A nanobody against a bacterial L-dopachrome isomerase

The target is a bacterial L-dopachrome isomerase. The site lies across two helices and the nearby loops, where hydrophobic side chains sit among polar groups.

Target sequence: MPLLTLRTNVPIAEADQIALMAELSHQMASALGKPESYVMVTLEAGRAMMFGGSESPTVLLQLKSLGLGTDQTNGLSELLSALVETNLGIPADRTYIEFSSPERAFWGWNGKTFA

Starting nanobody (VHH) sequence: QVQLVESGGGVVQPGRSLRLSCAASGFTVSTSSMGWYRQAPGKQRELVASIFRFFEGPNYADSVKGRFTISRDNSKNTMYLQMNSLKPEDTAVYYCAKPVISPSRRQDFYWGQGTQVTVSS

Modelled complex:
Amino acid sequence: MPLLTLRTNVPIAEADQIALMAELSHQMASALGKPESYVMVTLEAGRAMMFGGSESPTVLLQLKSLGLGTDQTNGLSELLSALVETNLGIPADRTYIEFSSPERAFWGWNGKTFA
Amino acid sequence: QVQLVESGGGVVQPGRSLRLSCAASGFTVSTSSMGWYRQAPGKQRELVASIFRFFEGPNYADSVKGRFTISRDNSKNTMYLQMNSLKPEDTAVYYCAKPVISPSRRQDFYWGQGTQVTVSS
């Protein structure tokens, strides 16, 4: 049920994109306590982006997950920021993360919803 | 077991060059983020140069840009710091480091033992 989207202006070679998505998928399954078989990761590298009037390395992350509680988001923000800083060199102060928890009826999979 | 062993430090005159080596074991250098840090007496440890797992553009401290070059030799599982045009203010113990995500969800590091670089007339 989790979907992580990562958009960055950092260029990433195609083989490295696959490795990064695999790492993010594992980390999200572990951090959310959910089976990795339900985790989707999408990655958009090398995009035109500006933050604070600067084209310096920056990233937008979006984490959508059923049952995501507001008591989890600060810890997930710390983890996701550390992951992109460690792996991509993007500073935490140039990292935006949007969190959302859809209603179960608004999250479809396998021809149904999770309602 | 992650281990990092620095070598190549020494005493040199200003304007000379040194190459530091960081021999790594317990992980693969070619697929890891890594960095060089230094600590002068009475100062805090500071970043010198970084190389990232998924981004090939190295990052350098402003004080060393154009003089220092970070690189890797994958066949030897070793990271290097080429230090050209050395200055007295480059005098420090140099450490190689491997970043990790600690159980507290923060960036933390494995450190080598350090190698002394002294630049004096």
């Amino acid at each position: 049920m989790p979907l992580l989207t990562l958009r960055t202006n950092v260029p990433i070679a195609e083989a490295d994109q696959i490795a990064l998505m695999a790492e993010l998928s594992h980390q999200m399954a572990s951090a959310l306590g959910k089976p990795e078989s339900y985790v989707m990761v999408t990655l958009e590298a090398g995009r035109a982006m500006m933050f604070g009037g600067s084209e310096s390395p920056t990233v937008l992350l979006q984490l959508k997950s059923l049952g995501l509680g507001t008591d989890q988001t600060n810890g997930l923000s710390e983890l996701l920021s550390a992951l992109v800083e460690t792996n991509l060199g993007i500073p935490a102060d140039r990292t935006y993360i949007e969190f959302s928890s859809p209603e179960r009826a608004f999250w479809g999979w396998n021809g149904k919803t999770f309602a | 077991q992650v281990q990092l062993v620095e070598s190549g430090g020494g005493v040199v005159q200003p304007g000379r060059s040194l190459r530091l080596s960081c021999a790594a074991s317990g992980f693969t250098v070619s697929t890891s983020s890594m960095g060089w840090y230094r600590q002068a007496p009475g100062k805090q440890r500071e970043l010198v140069a970084s190389i990232f797992r998924f981004f090939e553009g190295p990052n350098y401290a402003d004080s060393v840009k154009g003089r220092f070059t970070i690189s890797r030799d994958n066949s030897k599982n070793t990271m290097y710091l080429q230090m050209n045009s050395l200055k007295p203010e480059d005098t420090a113990v140099y450490y190689c480091a491997k970043p990790v995500i600690s159980p507290s969800r923060r960036q933390d590091f494995y450190w080598g033992q350090g190698t002394q670089v002294t630049v004096s007339s």

Every statement about binding here rests on prediction, with structures and outcomes computed rather than measured. Residues are numbered sequentially along each chain, not by an antibody scheme.

The starting binder uses all three complementarity-determining loops. In CDR1, S33 hydrogen-bonds to the backbone of target T86. In CDR2, F52, F54 and F55 cover the end of one target helix, around N87 and L88, and part of the stretch from V10 to L20. In CDR3, P99, I101, R105 and Q107 follow that same helix between target G75 and T86. Each variant is made from the best design so far and compared with it, and an edit is kept only if it improves the prediction.

The first variant changes I to L at position 101 in CDR3 and is less likely to bind, by the model. Isoleucine rests against target A82 and L83, whereas the leucine variant cannot be placed reliably. The two side chains are equal in size, so the position of the branch may matter.

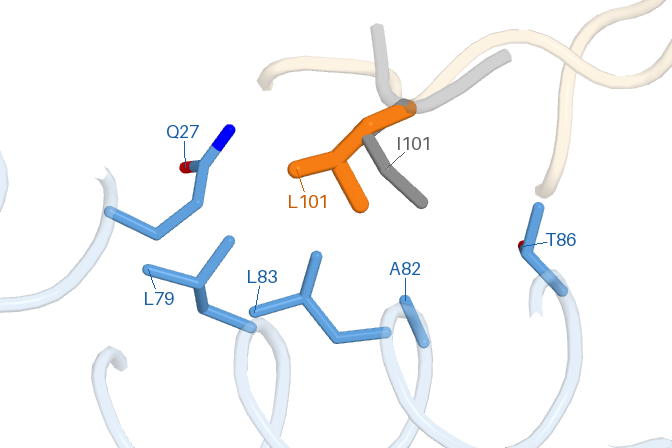
I to L at position 101, laid onto the earlier pose, with the old side chain gray, the new one orange and target residues including A82 and L83 blue. These views use one predicted model apiece and draw its polar contacts as dashes; the text counts only contacts that most of the models share.

Changing R to H at position 105 in CDR3 leaves the modelled likelihood of binding about the same. Arginine lies against target G75 and L79 and hydrogen-bonds to the G75 backbone. Histidine keeps only the L79 contact, which suggests that the hydrogen bond is dispensable. With nothing gained, arginine stays.

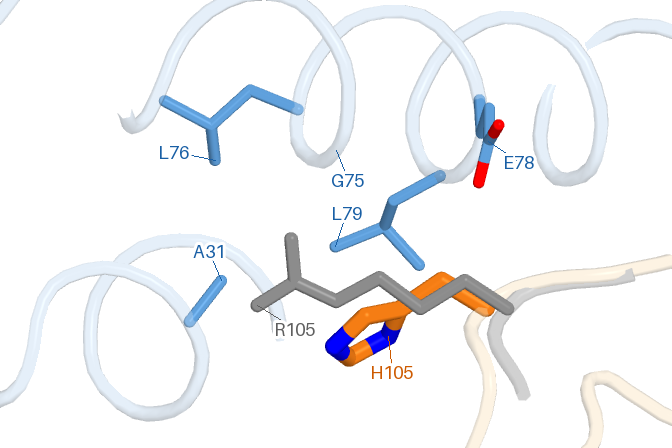
R to H at position 105, beside target G75, E78 and L79.

With R to L at position 105, the model finds binding less likely. No dependable pose emerges to show what becomes of the contacts with target G75 and L79. Leucine might seem a natural partner for L79, but the site may prefer the flat, polar groups of arginine and histidine.

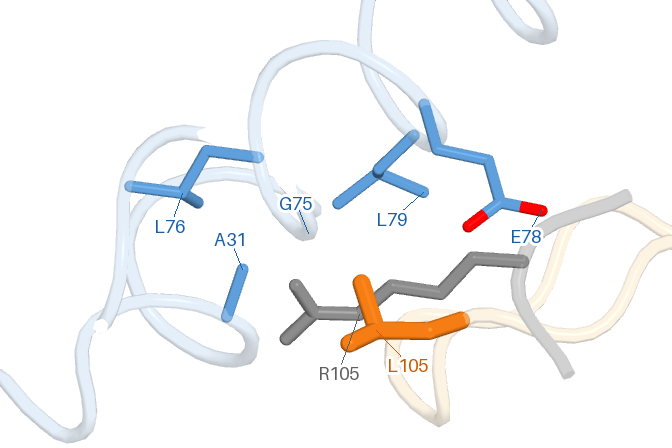
R to L at position 105, near target G75, L76 and L79.

In CDR2, F to L at position 54 lowers the predicted chance of binding. Phenylalanine spans target D16, A19, L20 and N87, and its backbone hydrogen-bonds to that of N87. The variant's placement is uncertain, but the smaller leucine plausibly fails to bridge the two helices.

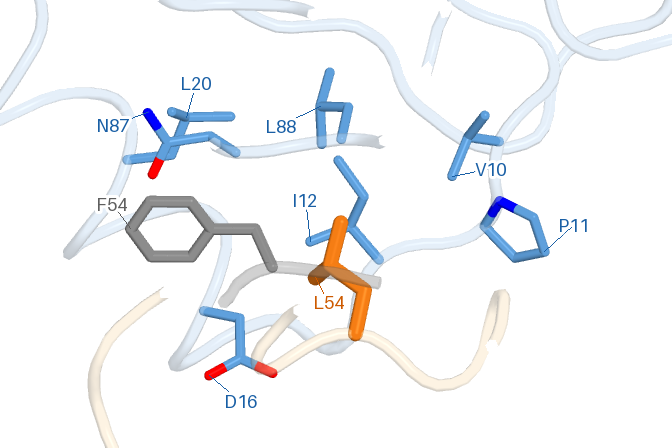
F to L at position 54, with target D16, L20 and N87.

A variant with F to N at position 52, also in CDR2, is less likely to bind, by the model. The original ring covers target L88 and G89. Asparagine yields no trustworthy complex, perhaps because a small polar amide is a poor cover for this nonpolar patch.

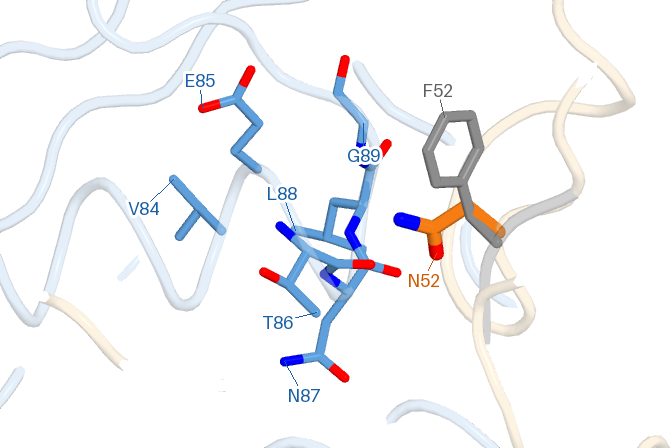
F to N at position 52, overlaid on the earlier pose near target L88 and G89.

The edit F to L at position 52 makes predicted binding less likely as well. Leucine preserves hydrophobic character, yet the model cannot settle on an arrangement for it. Together with asparagine, this suggests that target L88 and G89 are better matched by a broad, flat ring.

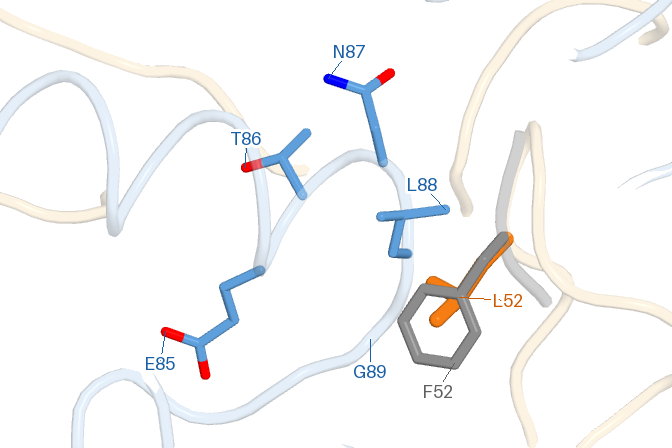
F to L at position 52, beside target N87, L88 and G89.

Back in CDR3, Q to N at position 107 reduces the computed likelihood of binding. Glutamine hydrogen-bonds to target T86, while the variant has no reliable pose. Asparagine carries the same amide on a chain one carbon shorter, so it may lack the reach.

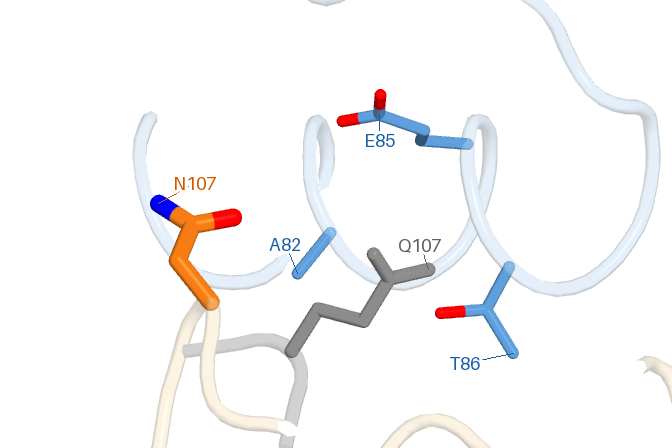
Q to N at position 107, with target A82, E85 and T86.

Changing R to G at position 106 gives a design that the model considers less likely to bind. This CDR3 arginine only grazes target A82, and the variant's geometry is unresolved, so contacts do not explain the loss. Glycine may loosen the loop that positions the binder's R105 and Q107.

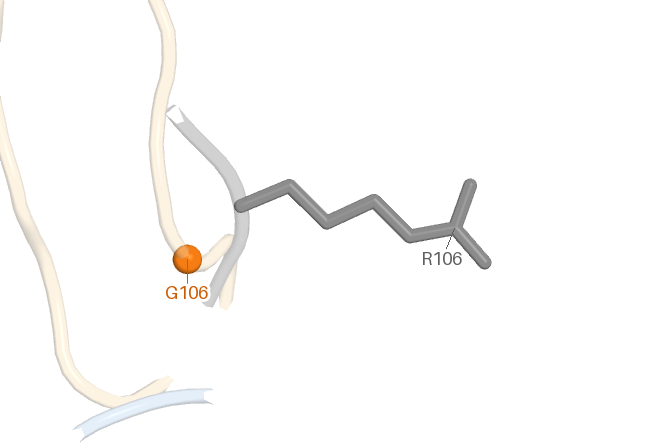
R to G at position 106, with no target residue close enough to be drawn.

After F to G at position 54, binding is less likely, by the model. Glycine removes the whole side chain that lies between target L20 and N87, and no convincing complex is predicted. As with leucine here, the result points to a need for bulk between the helices.

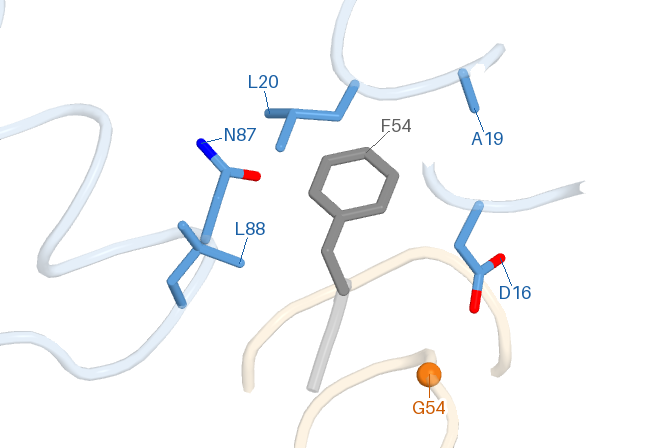
F to G at position 54, superimposed on the earlier pose near target D16, A19, L20 and N87.

The variant with Q to T at position 107 has a lower predicted chance of binding. Its placement is too uncertain to tell whether the hydrogen bond to target T86 survives. Threonine, like asparagine, is polar but short, which supports the idea that length matters here.

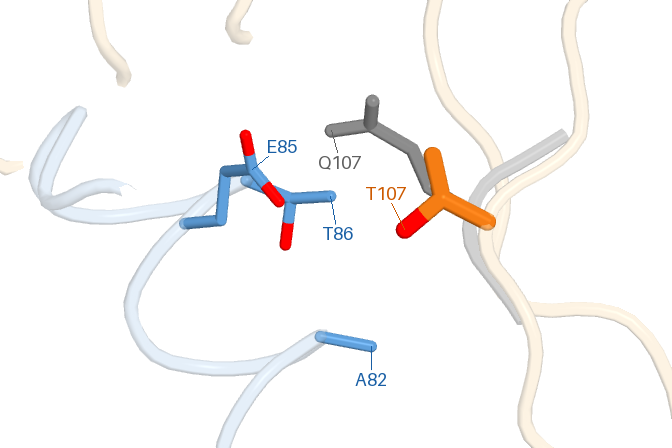
Q to T at position 107, near target A82, E85 and T86.

In CDR2, F to R at position 55 makes the design far more likely to bind, by the model. Phenylalanine touches target V10, P11 and L88. Arginine still lies against V10 and L88 and adds a hydrogen bond to the L88 backbone. Nearby, binder E56 now meets target P11 and forms a backbone-to-backbone hydrogen bond with it, while binder F52 gains contact with target N87. Arginine probably suits this spot because its hydrocarbon stem can cover nonpolar side chains while its tip donates to a backbone carbonyl. This variant becomes the best design so far.

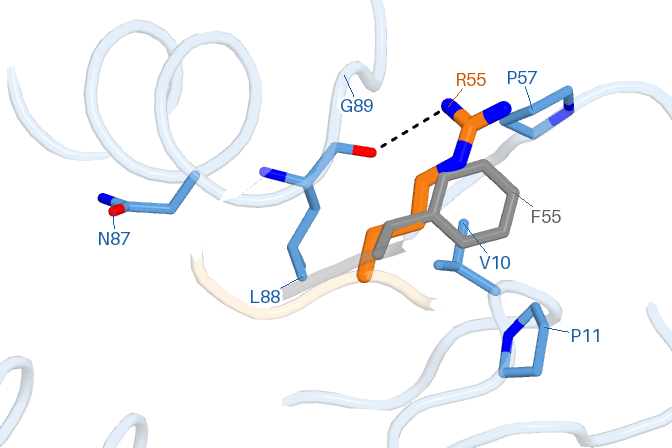
F to R at position 55, with target V10, P11 and L88.

On that background, F to Y at position 52 raises the modelled likelihood of binding. Phenylalanine touches target N87, L88 and G89, and tyrosine keeps L88 and G89 without a new hydrogen bond, so the contacts do not account for the gain. Tyrosine preserves the ring that asparagine and leucine lack, and its hydroxyl may suit a partly exposed edge. Y52 is carried forward with R55.

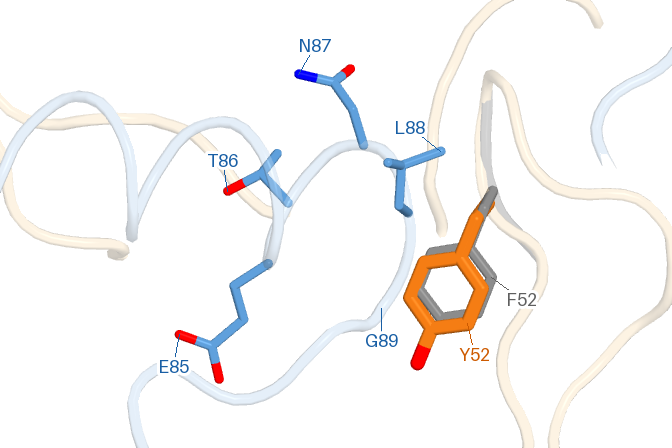
F to Y at position 52, near target N87, L88 and G89.

With R to I at position 55, the model finds the design far less likely to bind. Isoleucine still touches target V10 and L88, but its side chain cannot hydrogen-bond to the L88 backbone. Binder E56 also loses its backbone bond to target P11 and its contacts with P11 and I12. Hydrophobic contact alone seems insufficient here, and arginine stays.

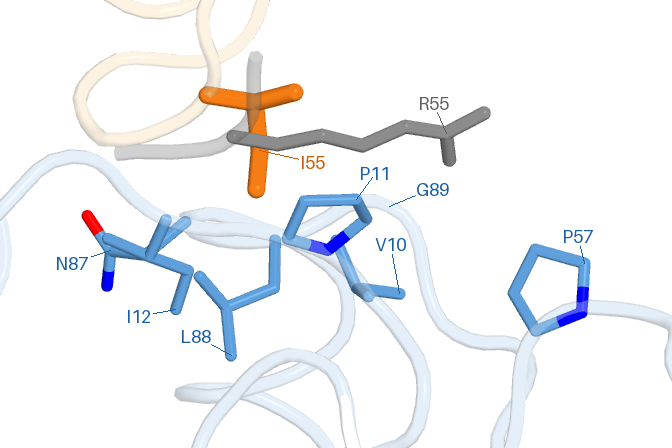
R to I at position 55, beside target V10, P11, I12 and L88.

The CDR3 edit I to V at position 101 leaves the design about as likely to bind, by the model. Valine keeps the contacts with target A82 and L83 and also touches T86. Unlike leucine, it shares isoleucine's branch at the beta carbon, which may be the shape this helix surface accepts. Isoleucine is retained.

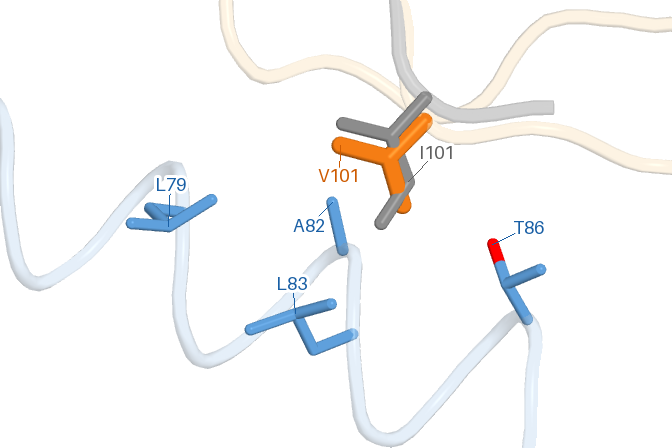
I to V at position 101, with target A82, L83 and T86.

Changing R to V at position 55 makes binding less likely in the prediction. Valine maintains contact with target V10 and L88 but gives up the bond to the L88 backbone. Binder F54 also loses its backbone bond to target N87, and binder R105 its contact with target E78. Phenylalanine, isoleucine and valine all lack a side-chain hydrogen-bond donor, a plausible reason why each trails arginine.

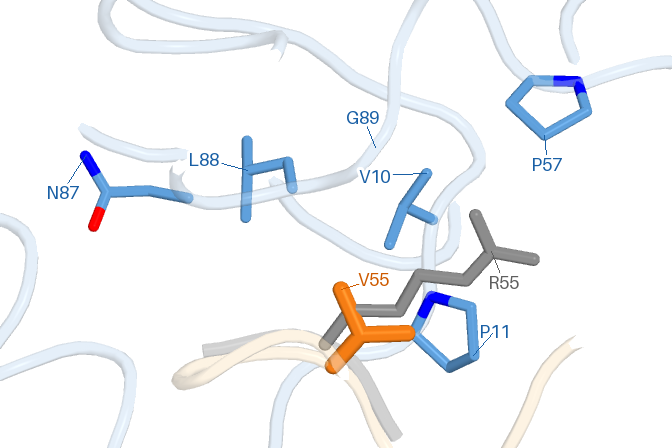
R to V at position 55, near target V10, N87 and L88.

A variant with R to N at position 53 in CDR2 is far less likely to bind, by the model. Arginine only brushes target D16, E23 and N87, and the asparagine variant cannot be positioned with confidence. Such light contacts do not explain so large a loss. The positive charge may complement the acidic D16 and E23, or arginine may support the loop's shape.

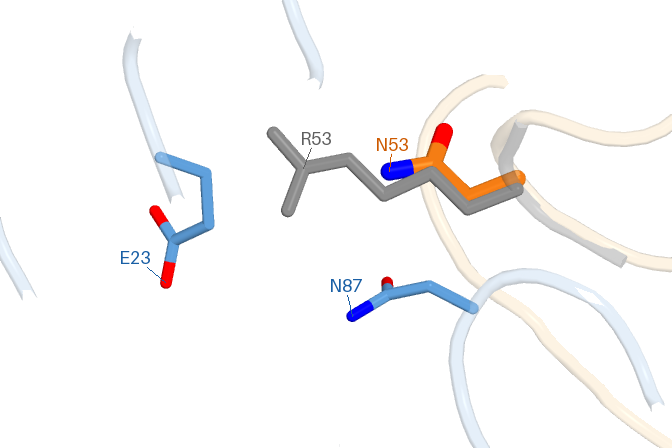
R to N at position 53, beside target E23 and N87.

In CDR3, P to M at position 99 makes the design more likely to bind, by the model, and is kept. Proline rests on target T86, which methionine scarcely reaches. Binder E56 loses contact with target I12 and A13, and binder R105 no longer lies against target G75, though their hydrogen bond remains. The contacts offer no explanation for the gain, but removing proline's backbone constraint may let CDR3 sit more comfortably.

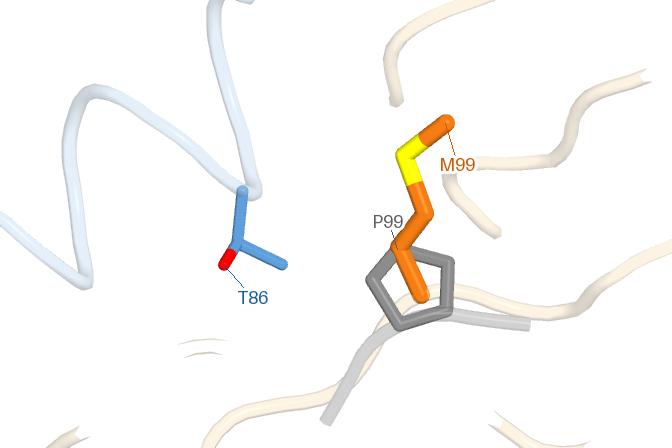
P to M at position 99, next to target T86.

The best design overall combines F to Y at position 52, F to R at position 55 and P to M at position 99. By the model, it is far more likely to bind than the start, and its interface is predicted with confidence.

Final nanobody sequence: QVQLVESGGGVVQPGRSLRLSCAASGFTVSTSSMGWYRQAPGKQRELVASIYRFREGPNYADSVKGRFTISRDNSKNTMYLQMNSLKPEDTAVYYCAKMVISPSRRQDFYWGQGTQVTVSS

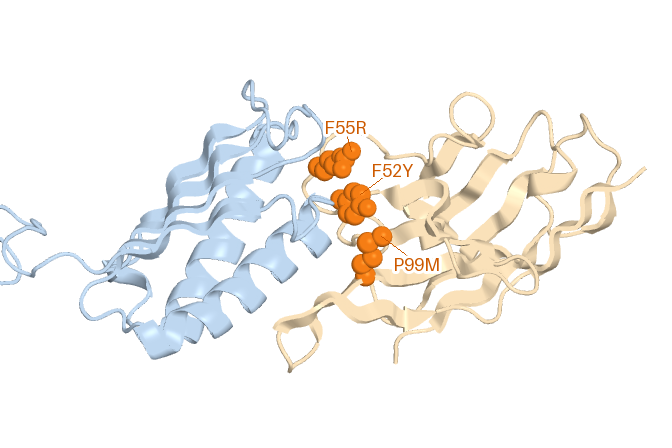
The whole final complex, with the target pale blue, the binder pale orange and the side chains that differ from the start as orange spheres.

For this target, the predictions favor a CDR2 that combines rings with hydrogen bonds to the target backbone. Position 52 does best with tyrosine over target L88 and G89, position 54 with phenylalanine between the helices, and position 55 with arginine reaching the L88 backbone. Along the helix from target G75 to T86, they favor arginine or histidine at binder position 105, a beta-branched hydrophobic residue at 101, glutamine at 107 and methionine over proline at 99. Binder S33 keeps its bond to target T86, though no variant tests it.

The predictions argue against replacing the rings at 52 and 54 with smaller groups, putting purely hydrophobic side chains at 55 or 105, using leucine at 101 or shortening 107. They also favor keeping the binder's R53 and R106, even though both make little direct contact with the target.